Substitutions in a nanobody against ribosomal protein eS24

The surface this nanobody covers is mostly helical, with acidic and small nonpolar side chains, and extends onto neighbouring loops and the start of the chain. It belongs to small ribosomal subunit protein eS24 from a Candidatus Bathyarchaeota archaeon.

Target sequence: MVEAKIVKEVENPLLKRREILFEVPHPRGHTPSVAEAREAVSALKNAPLEAVYVLSLRSMSGRQSSIGRAHVYLSPDYAKIEPEHVRIANLPPQEKKQRKEELKKRKMEMKAKAVGGKK

Starting nanobody: QVQLVESGGGLVQPGGRLRLSCAASGFTFSTNPMQWYRQSPGTERELVAAIGPSGWYTDYGDSVKGRFTISRDNAKTTVYLEMNSLKPEDTATYYCSAYYDGRTYWGRGTQVTVSS

Modelled complex:
């Protein structure tokens, strides 16, 4: 049985965060989502979701677990330095879809302005 | 103001069961993990159980695995600890805990005594 655990943790005092390698089990046999892994790290580090971001998550072949990397900030305020694409990737599925559509529309508007203004 | 209020403690015989509750207020409960700790006189507080914001993820101290179950009701802003097969070594003051706005908050605790 694989329980969620912190495999390695490094403090980054300049960015006010801990940088974490973690392992999470596959509950009910499915690979956990980034959002699910985020909750596991939140619980393990006793940190609110807004202070936690999962950077990567990869399933381990032959093990019913996944390995991931996360940043755990001292507070949600410090977590604002996390790049926008990482912050969007950590949102619940419906919020993530909505934010991606907003970004897509913004890029299309910028592209249209560039083409129309250039002649 | 963050407030955490534990209840449900008491005196119980070995092998008995109790259910603890922690009513929480003053913060965004549904986005915060919750934890139960316990402390006996002369010892440091030890983690008993932890639960993620949605309740999907749970974790337990080695000495209570298989006997205790943590759960939460986000609509009632309450976290629970179901304690089964209680042992004398489970005798302690039980505290719920939340991390919010850069601080860890503690309740006042509820006493659990397991004695024949």

All structures and binding outcomes here are computed, and none has been tested by experiment. Residues are numbered sequentially along each chain, without an antibody numbering scheme. Each round is compared with the parent sequence, the best design up to that point.

Round 1 makes Pro33Asn in CDR1, and predicted affinity decreases. The proline rests against the target's Ser42, Ala43, Asn46 and Ala47, whereas the variant cannot be placed reliably. A compact, rigid ring probably suits this spot by filling it while restraining the loop. The parent stays.

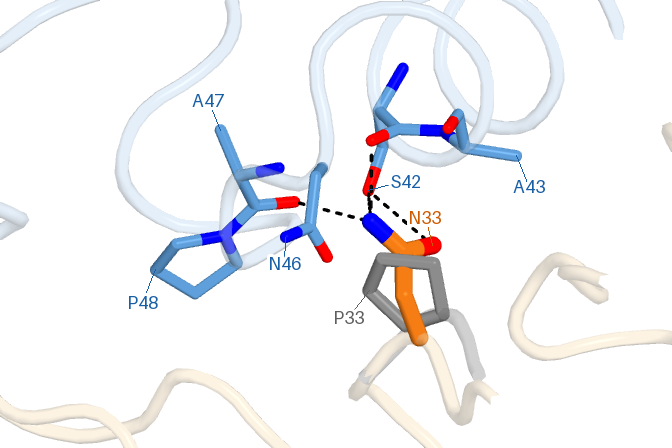
Pro33Asn near target Ser42, Ala43, Asn46 and Ala47, with the old side chain gray, the new one orange and target residues blue. These views use one predicted model apiece and draw its polar contacts as dashes; a bond that most other predictions lack is treated as absent in the text.

Round 2 brings Pro33Leu and, in CDR2, Gly55Leu, and modelled affinity worsens. Gly55 only grazes the target's Glu39, and the variant has no dependable binding geometry. Making position 33 nonpolar is not enough here, though the second leucine may share the blame. Neither is kept.

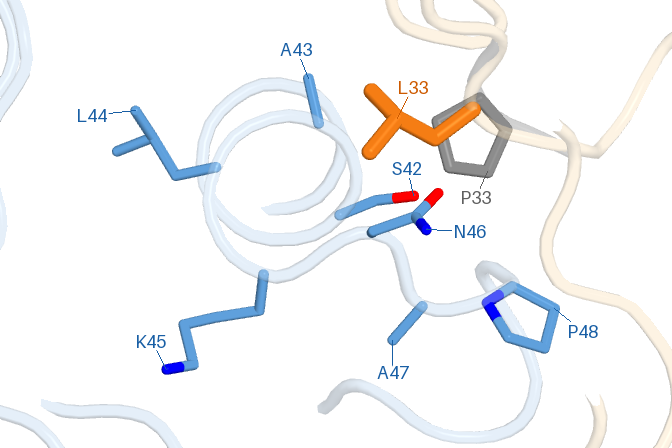
Pro33Leu laid onto the parent's pose, near target Ser42, Ala43, Asn46 and Ala47.

Round 3 tests Thr31Asn in CDR1, which is classed as roughly neutral for predicted affinity. Both residues make a backbone-to-backbone hydrogen bond with the target's Leu49. Asparagine also touches and hydrogen-bonds to target Glu50, to no evident benefit, perhaps because water serves these polar groups equally well. Thr31 remains.

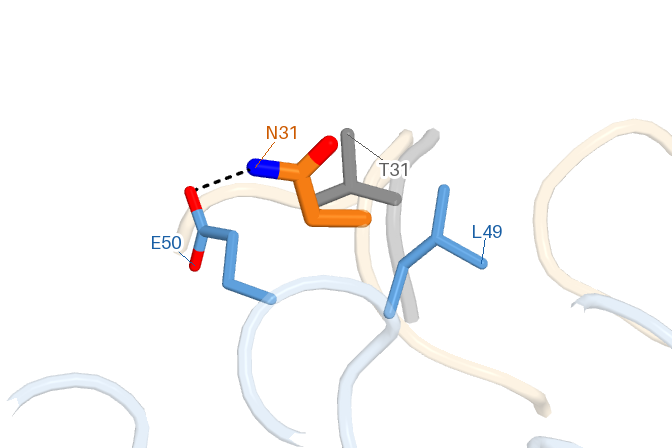
Thr31Asn beside target Leu49 and Glu50.

In round 4, Gly52Ala in CDR2 is expected to leave the nanobody better able to bind. Glycine only brushes the target's Glu39 and Ala43, while alanine sits firmly against Glu39. The added methyl group plausibly fills a small gap and steadies the backbone. This variant becomes the parent sequence.

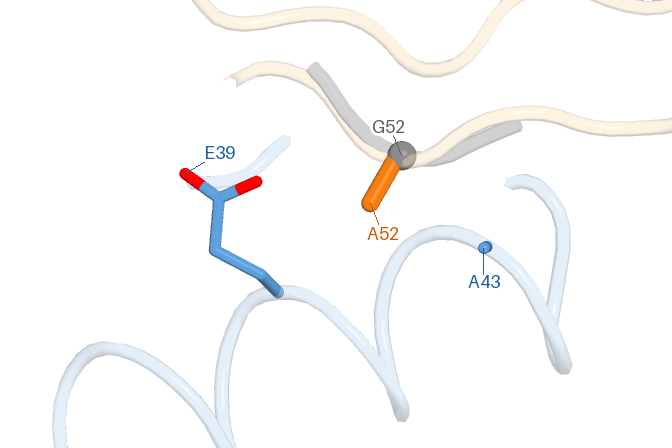
Gly52Ala beside target Glu39 and Ala43.

In round 5, the binder carrying Ala50Gln in CDR2 and Thr104Asn in CDR3 shows a predicted gain in affinity. Neither old residue has a lasting target contact. Gln50 now just reaches the target's Ala43 and Leu44, and Asn104 just reaches its Asn46. Such light contacts do not clearly explain the gain or reveal which substitution matters. Both are carried forward.

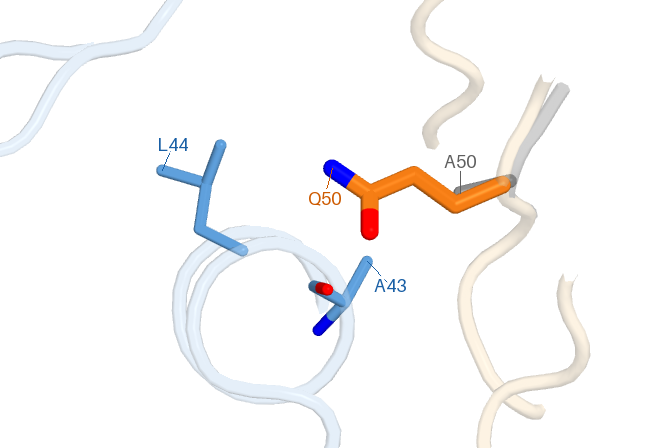
Ala50Gln near target Ala43 and Leu44.

Round 6 makes the reversion Ala52Gly, and predicted affinity decreases sharply. Firm contact with the target's Glu39 gives way to a faint touch on Glu39 and Ala43. The methyl group has now been isolated in both directions, which is good evidence of its value. Ala52 stays.

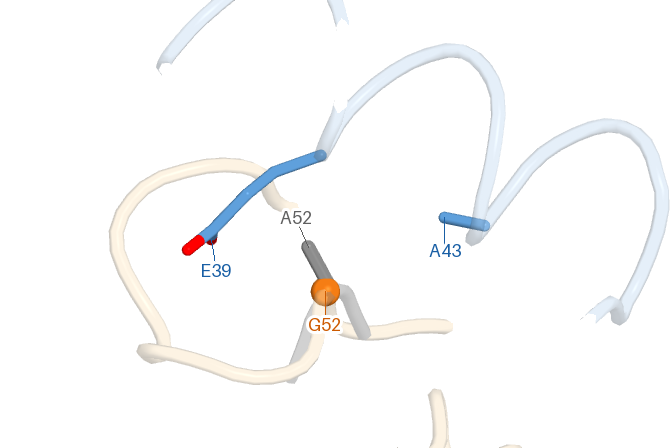
Ala52Gly beside target Glu39 and Ala43.

Round 7 brings Tyr57Phe in CDR2 and Gly102Met in CDR3, and modelled affinity improves. Either ring lies against the target's Ala4, Ala40, Ala43 and Leu44, a nonpolar patch that should suit phenylalanine. Met102 reaches target Ser75, where glycine made no regular contact. The binder's Asp59 also ceases to sit near the like-charged target Glu3. Any of these changes could contribute, and both substitutions enter the parent.

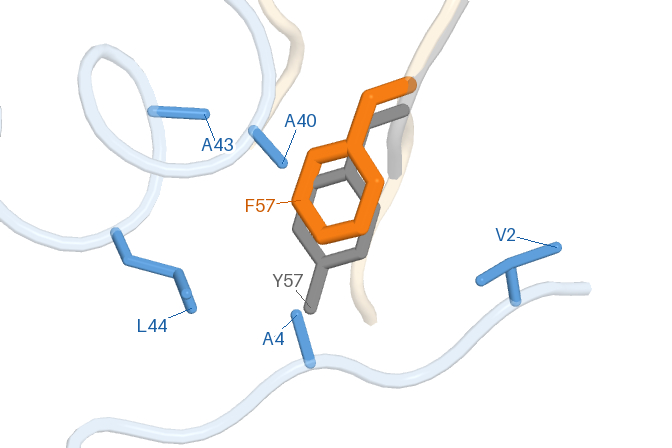
Tyr57Phe among target Ala4, Ala40, Ala43 and Leu44.

Round 8 combines Pro33Met with Trp56Ser in CDR2, and the pair is classed as strongly reducing predicted affinity. In the parent, Trp56 lies across the target's Pro32 and Glu36, while the variant finds no trustworthy position. Losing both the broad indole and the proline probably removes much of the fit, though their shares cannot be separated. The parent stays.

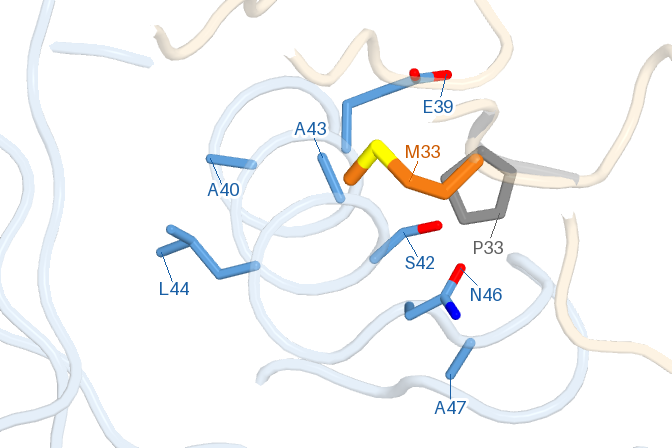
Pro33Met laid onto the parent's pose, near target Ser42, Ala43, Asn46 and Ala47.

In round 9, Asn32Thr in CDR1 with Tyr99Leu in CDR3 is expected to leave the nanobody much less able to bind. Asn32 leans on the target's Pro48, a contact threonine loses. Tyr99 skims target Asn46, Pro48 and Leu74, but the binder shifts and Leu99 meets target Lys16 and Tyr78 instead. The binder's Gln35 also stops resting against Asn46. The new contacts apparently do not make up for the old ones, and both substitutions are dropped.

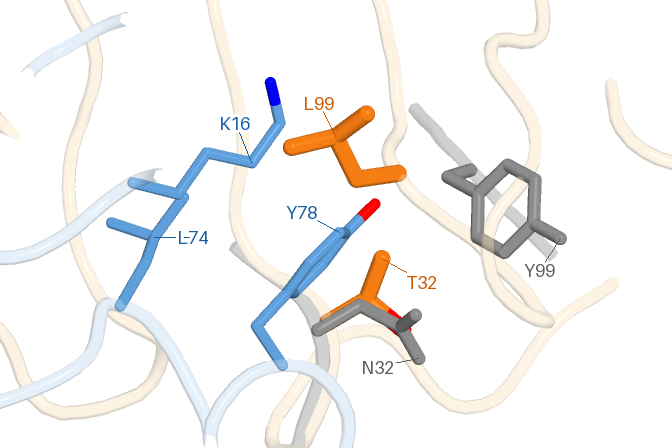
Tyr99Leu and Asn32Thr, with the old binder laid onto the new pose, near target Lys16, Leu74 and Tyr78.

In round 10, the binder carrying Phe57His and Thr58Pro in CDR2 shows a large predicted loss of affinity. Phe57 covers the target's nonpolar patch and Thr58 has no persistent contact, while the variant's placement is uncertain. Histidine may be too polar for the patch, or proline may distort the adjoining backbone. Neither is kept.

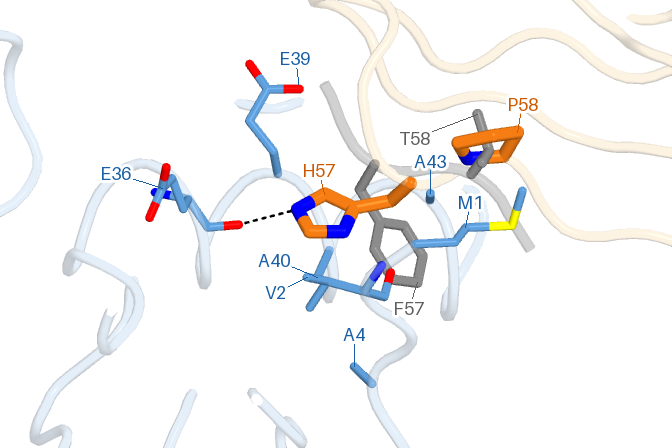
Phe57His and Thr58Pro near target Ala4, Ala40 and Ala43.

Round 11 makes Ala52Ser and Trp56Arg, and predicted affinity decreases. Ser52 keeps its contact with the target's Glu39 and adds a hydrogen bond. Arg56 stays against target Glu36 and forms a salt bridge with it, but loses tryptophan's contact with target Pro32. Polar partners must shed water to pair up, so these bonds may repay less than the nonpolar contact they replace. The parent stays.

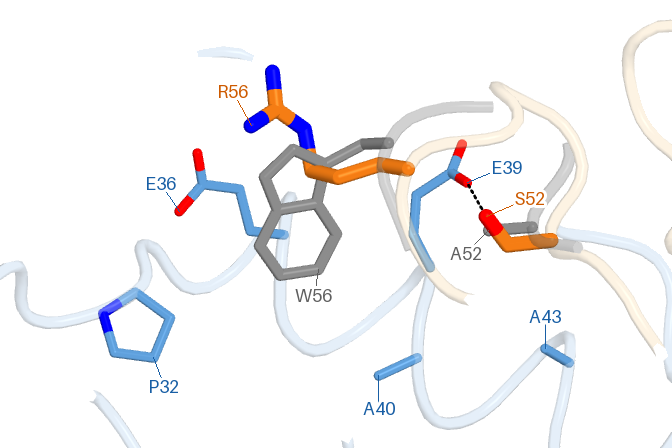
Trp56Arg and Ala52Ser near target Pro32, Glu36 and Glu39.

Round 12 brings Pro53Met in CDR2 and Tyr99Arg, and modelled affinity worsens greatly. Pro53 nestles among the target's Glu39, Ser42 and Leu49, while Tyr99 is only lightly engaged. With no reliable model of the variant complex, the loss cannot be assigned to either substitution. Both are discarded.

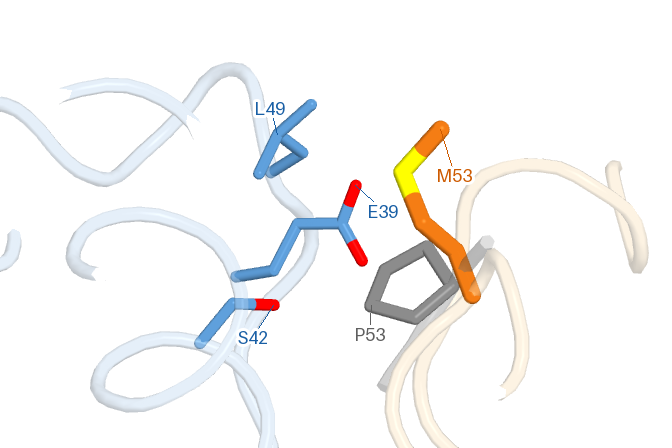
Pro53Met near target Glu39, Ser42 and Leu49.

Round 13 tests Pro53Ala alone, which is classed as reducing predicted affinity. Alanine loses the contacts with target Ser42 and Leu49 and only grazes Glu39. Proline itself therefore seems to matter, probably through both its ring's fit and its hold on the loop. Pro53 remains.

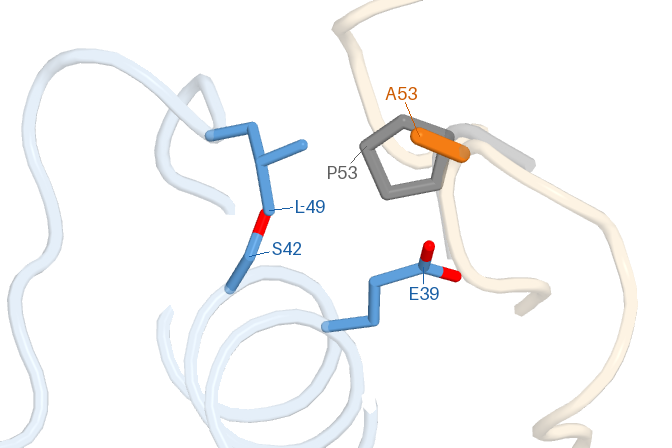
Pro53Ala near target Glu39, Ser42 and Leu49.

In round 14, Asn32Arg with Ser54Val in CDR2 is expected to leave the nanobody far less able to bind. In the parent, Asn32 touches the target's Pro48, and Ser54 hydrogen-bonds to its Glu39 through both backbone and side chain. The variant cannot be positioned with confidence. Valine lacks the hydroxyl for that pairing, a plausible cause, although arginine may also contribute. Neither is kept.

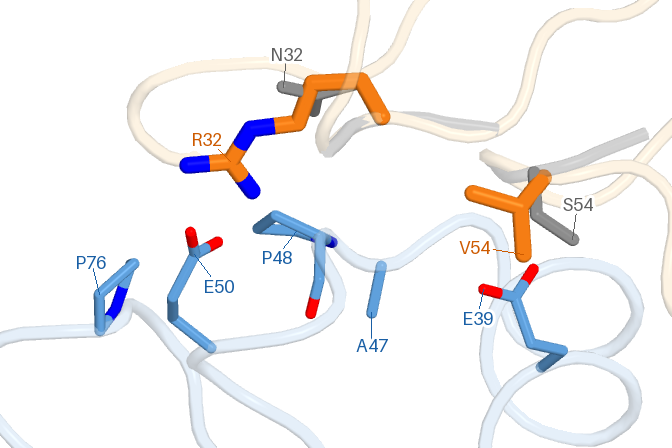
Asn32Arg and Ser54Val laid onto the parent's pose, near target Glu39 and Pro48.

In round 15, the binder carrying Tyr99Val shows essentially no change in predicted affinity. Valine trades tyrosine's glancing contacts with target Asn46, Pro48 and Leu74 for a firmer one with Asn46. The aromatic ring thus appears dispensable, but the parent retains Tyr99.

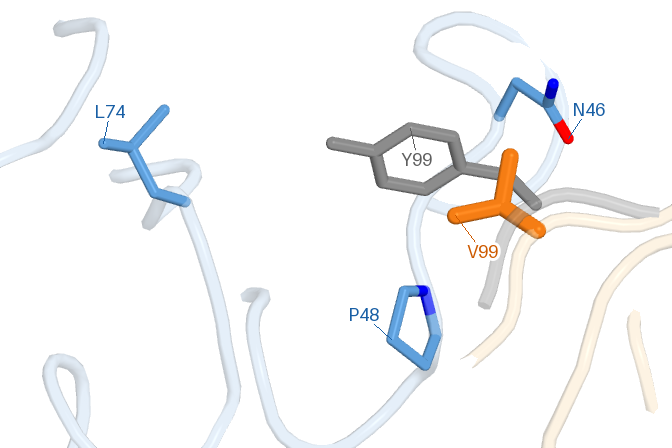
Tyr99Val near target Asn46, Pro48 and Leu74.

Round 16 makes Ala52Arg and Tyr99Ala, and predicted affinity decreases steeply. No convincing complex emerges, even though arginine could in principle pair with the target's Glu39. It may be too long for the space Ala52 occupies against that residue, while the effect of removing Tyr99's light contacts this way is not tested separately. The parent stays.

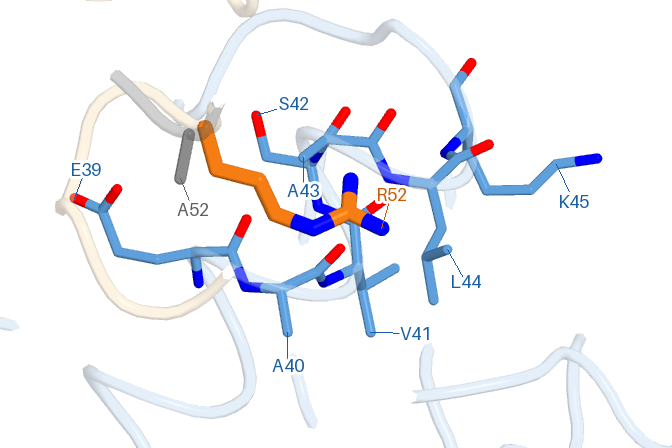
Ala52Arg laid onto the parent's pose, near target Glu39, Ser42 and Ala43.

Round 17 brings Asn32Tyr and, in CDR2, Asp59Val, and modelled affinity improves. Tyr32 keeps the contact with target Pro48, and aromatic rings often sit well against proline. Val59, like aspartate, only brushes target Leu44, but it removes a charge beside that nonpolar residue. The binder's Gln50 also gains a hydrogen bond to the backbone of target Ala43. The credit cannot be divided, and both substitutions join the parent.

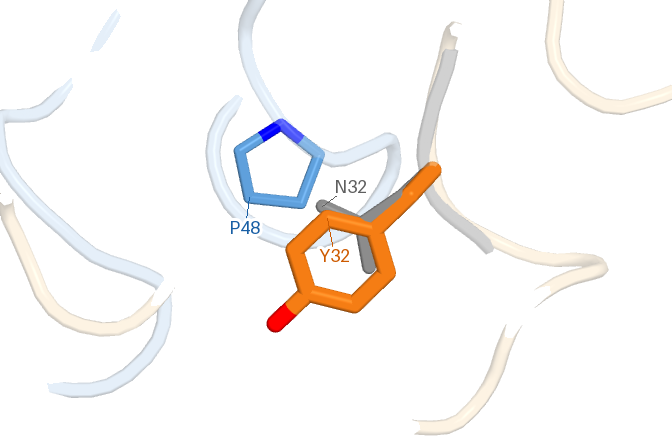
Asn32Tyr beside target Pro48.

Round 18 combines Thr31Arg with Phe57Tyr, and the pair is classed as strongly reducing predicted affinity. Arg31 preserves the backbone bond to target Leu49 and adds a salt bridge with Glu50. Tyr57 hydrogen-bonds to the backbone of target Ala4 and touches Glu3 and Ala40, but gives up the ring's close fit against Ala4 and Ala43. That lost fit may outweigh the new bonds, though the contacts do not fully explain so large a drop. Neither is kept.

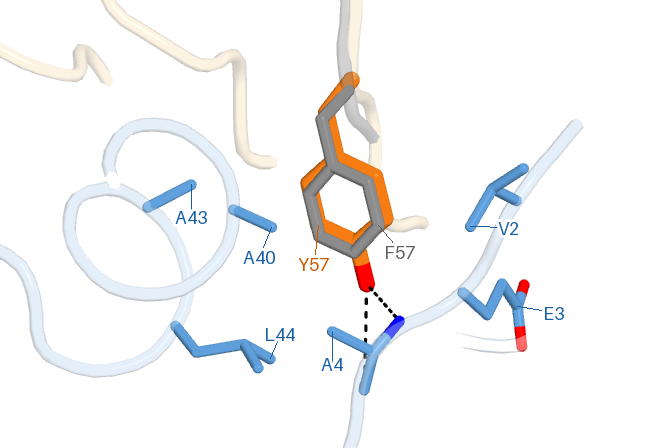
Phe57Tyr near target Glu3, Ala4, Ala40 and Ala43.

The best design overall comes from round 17 and carries Asn32Tyr, Ala50Gln, Gly52Ala, Tyr57Phe, Asp59Val, Gly102Met and Thr104Asn. Its interface is modelled with confidence, and it is predicted to bind far better than the starting nanobody.

Final sequence: QVQLVESGGGLVQPGGRLRLSCAASGFTFSTYPMQWYRQSPGTERELVAQIAPSGWFTVYGDSVKGRFTISRDNAKTTVYLEMNSLKPEDTATYYCSAYYDMRNYWGRGTQVTVSS

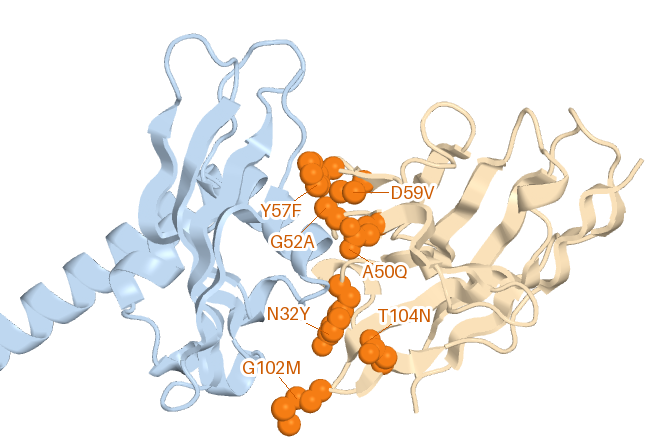
The whole final complex, with the target pale blue, the binder pale orange and side chains that differ from the start as orange spheres.

Against this target, the predictions favor a close fit by CDR1 and CDR2 to the helix bearing Glu39 and the loop after it. They favor prolines at binder positions 33 and 53, alanine at 52 against target Glu39, and serine at 54 to hydrogen-bond with the same residue. From substitutions made in pairs, and so less certainly, they favor Tyr32 against target Pro48, Trp56 against Glu36 and Phe57 over Ala4, Ala40 and Ala43, along with Gln50 bonded to the Ala43 backbone, uncharged Val59, and Met102, which ends up against target Leu74. The binder's Thr31, Gln35 and Lys65 supply polar links to target Leu49, Asn46 and Glu3 respectively, while position 31 also accepts asparagine and position 99 accepts valine. The predictions disfavor replacing either proline, stripping the methyl group from position 52 or putting a bulky residue there, and trading close nonpolar contact for extra hydrogen bonds or salt bridges.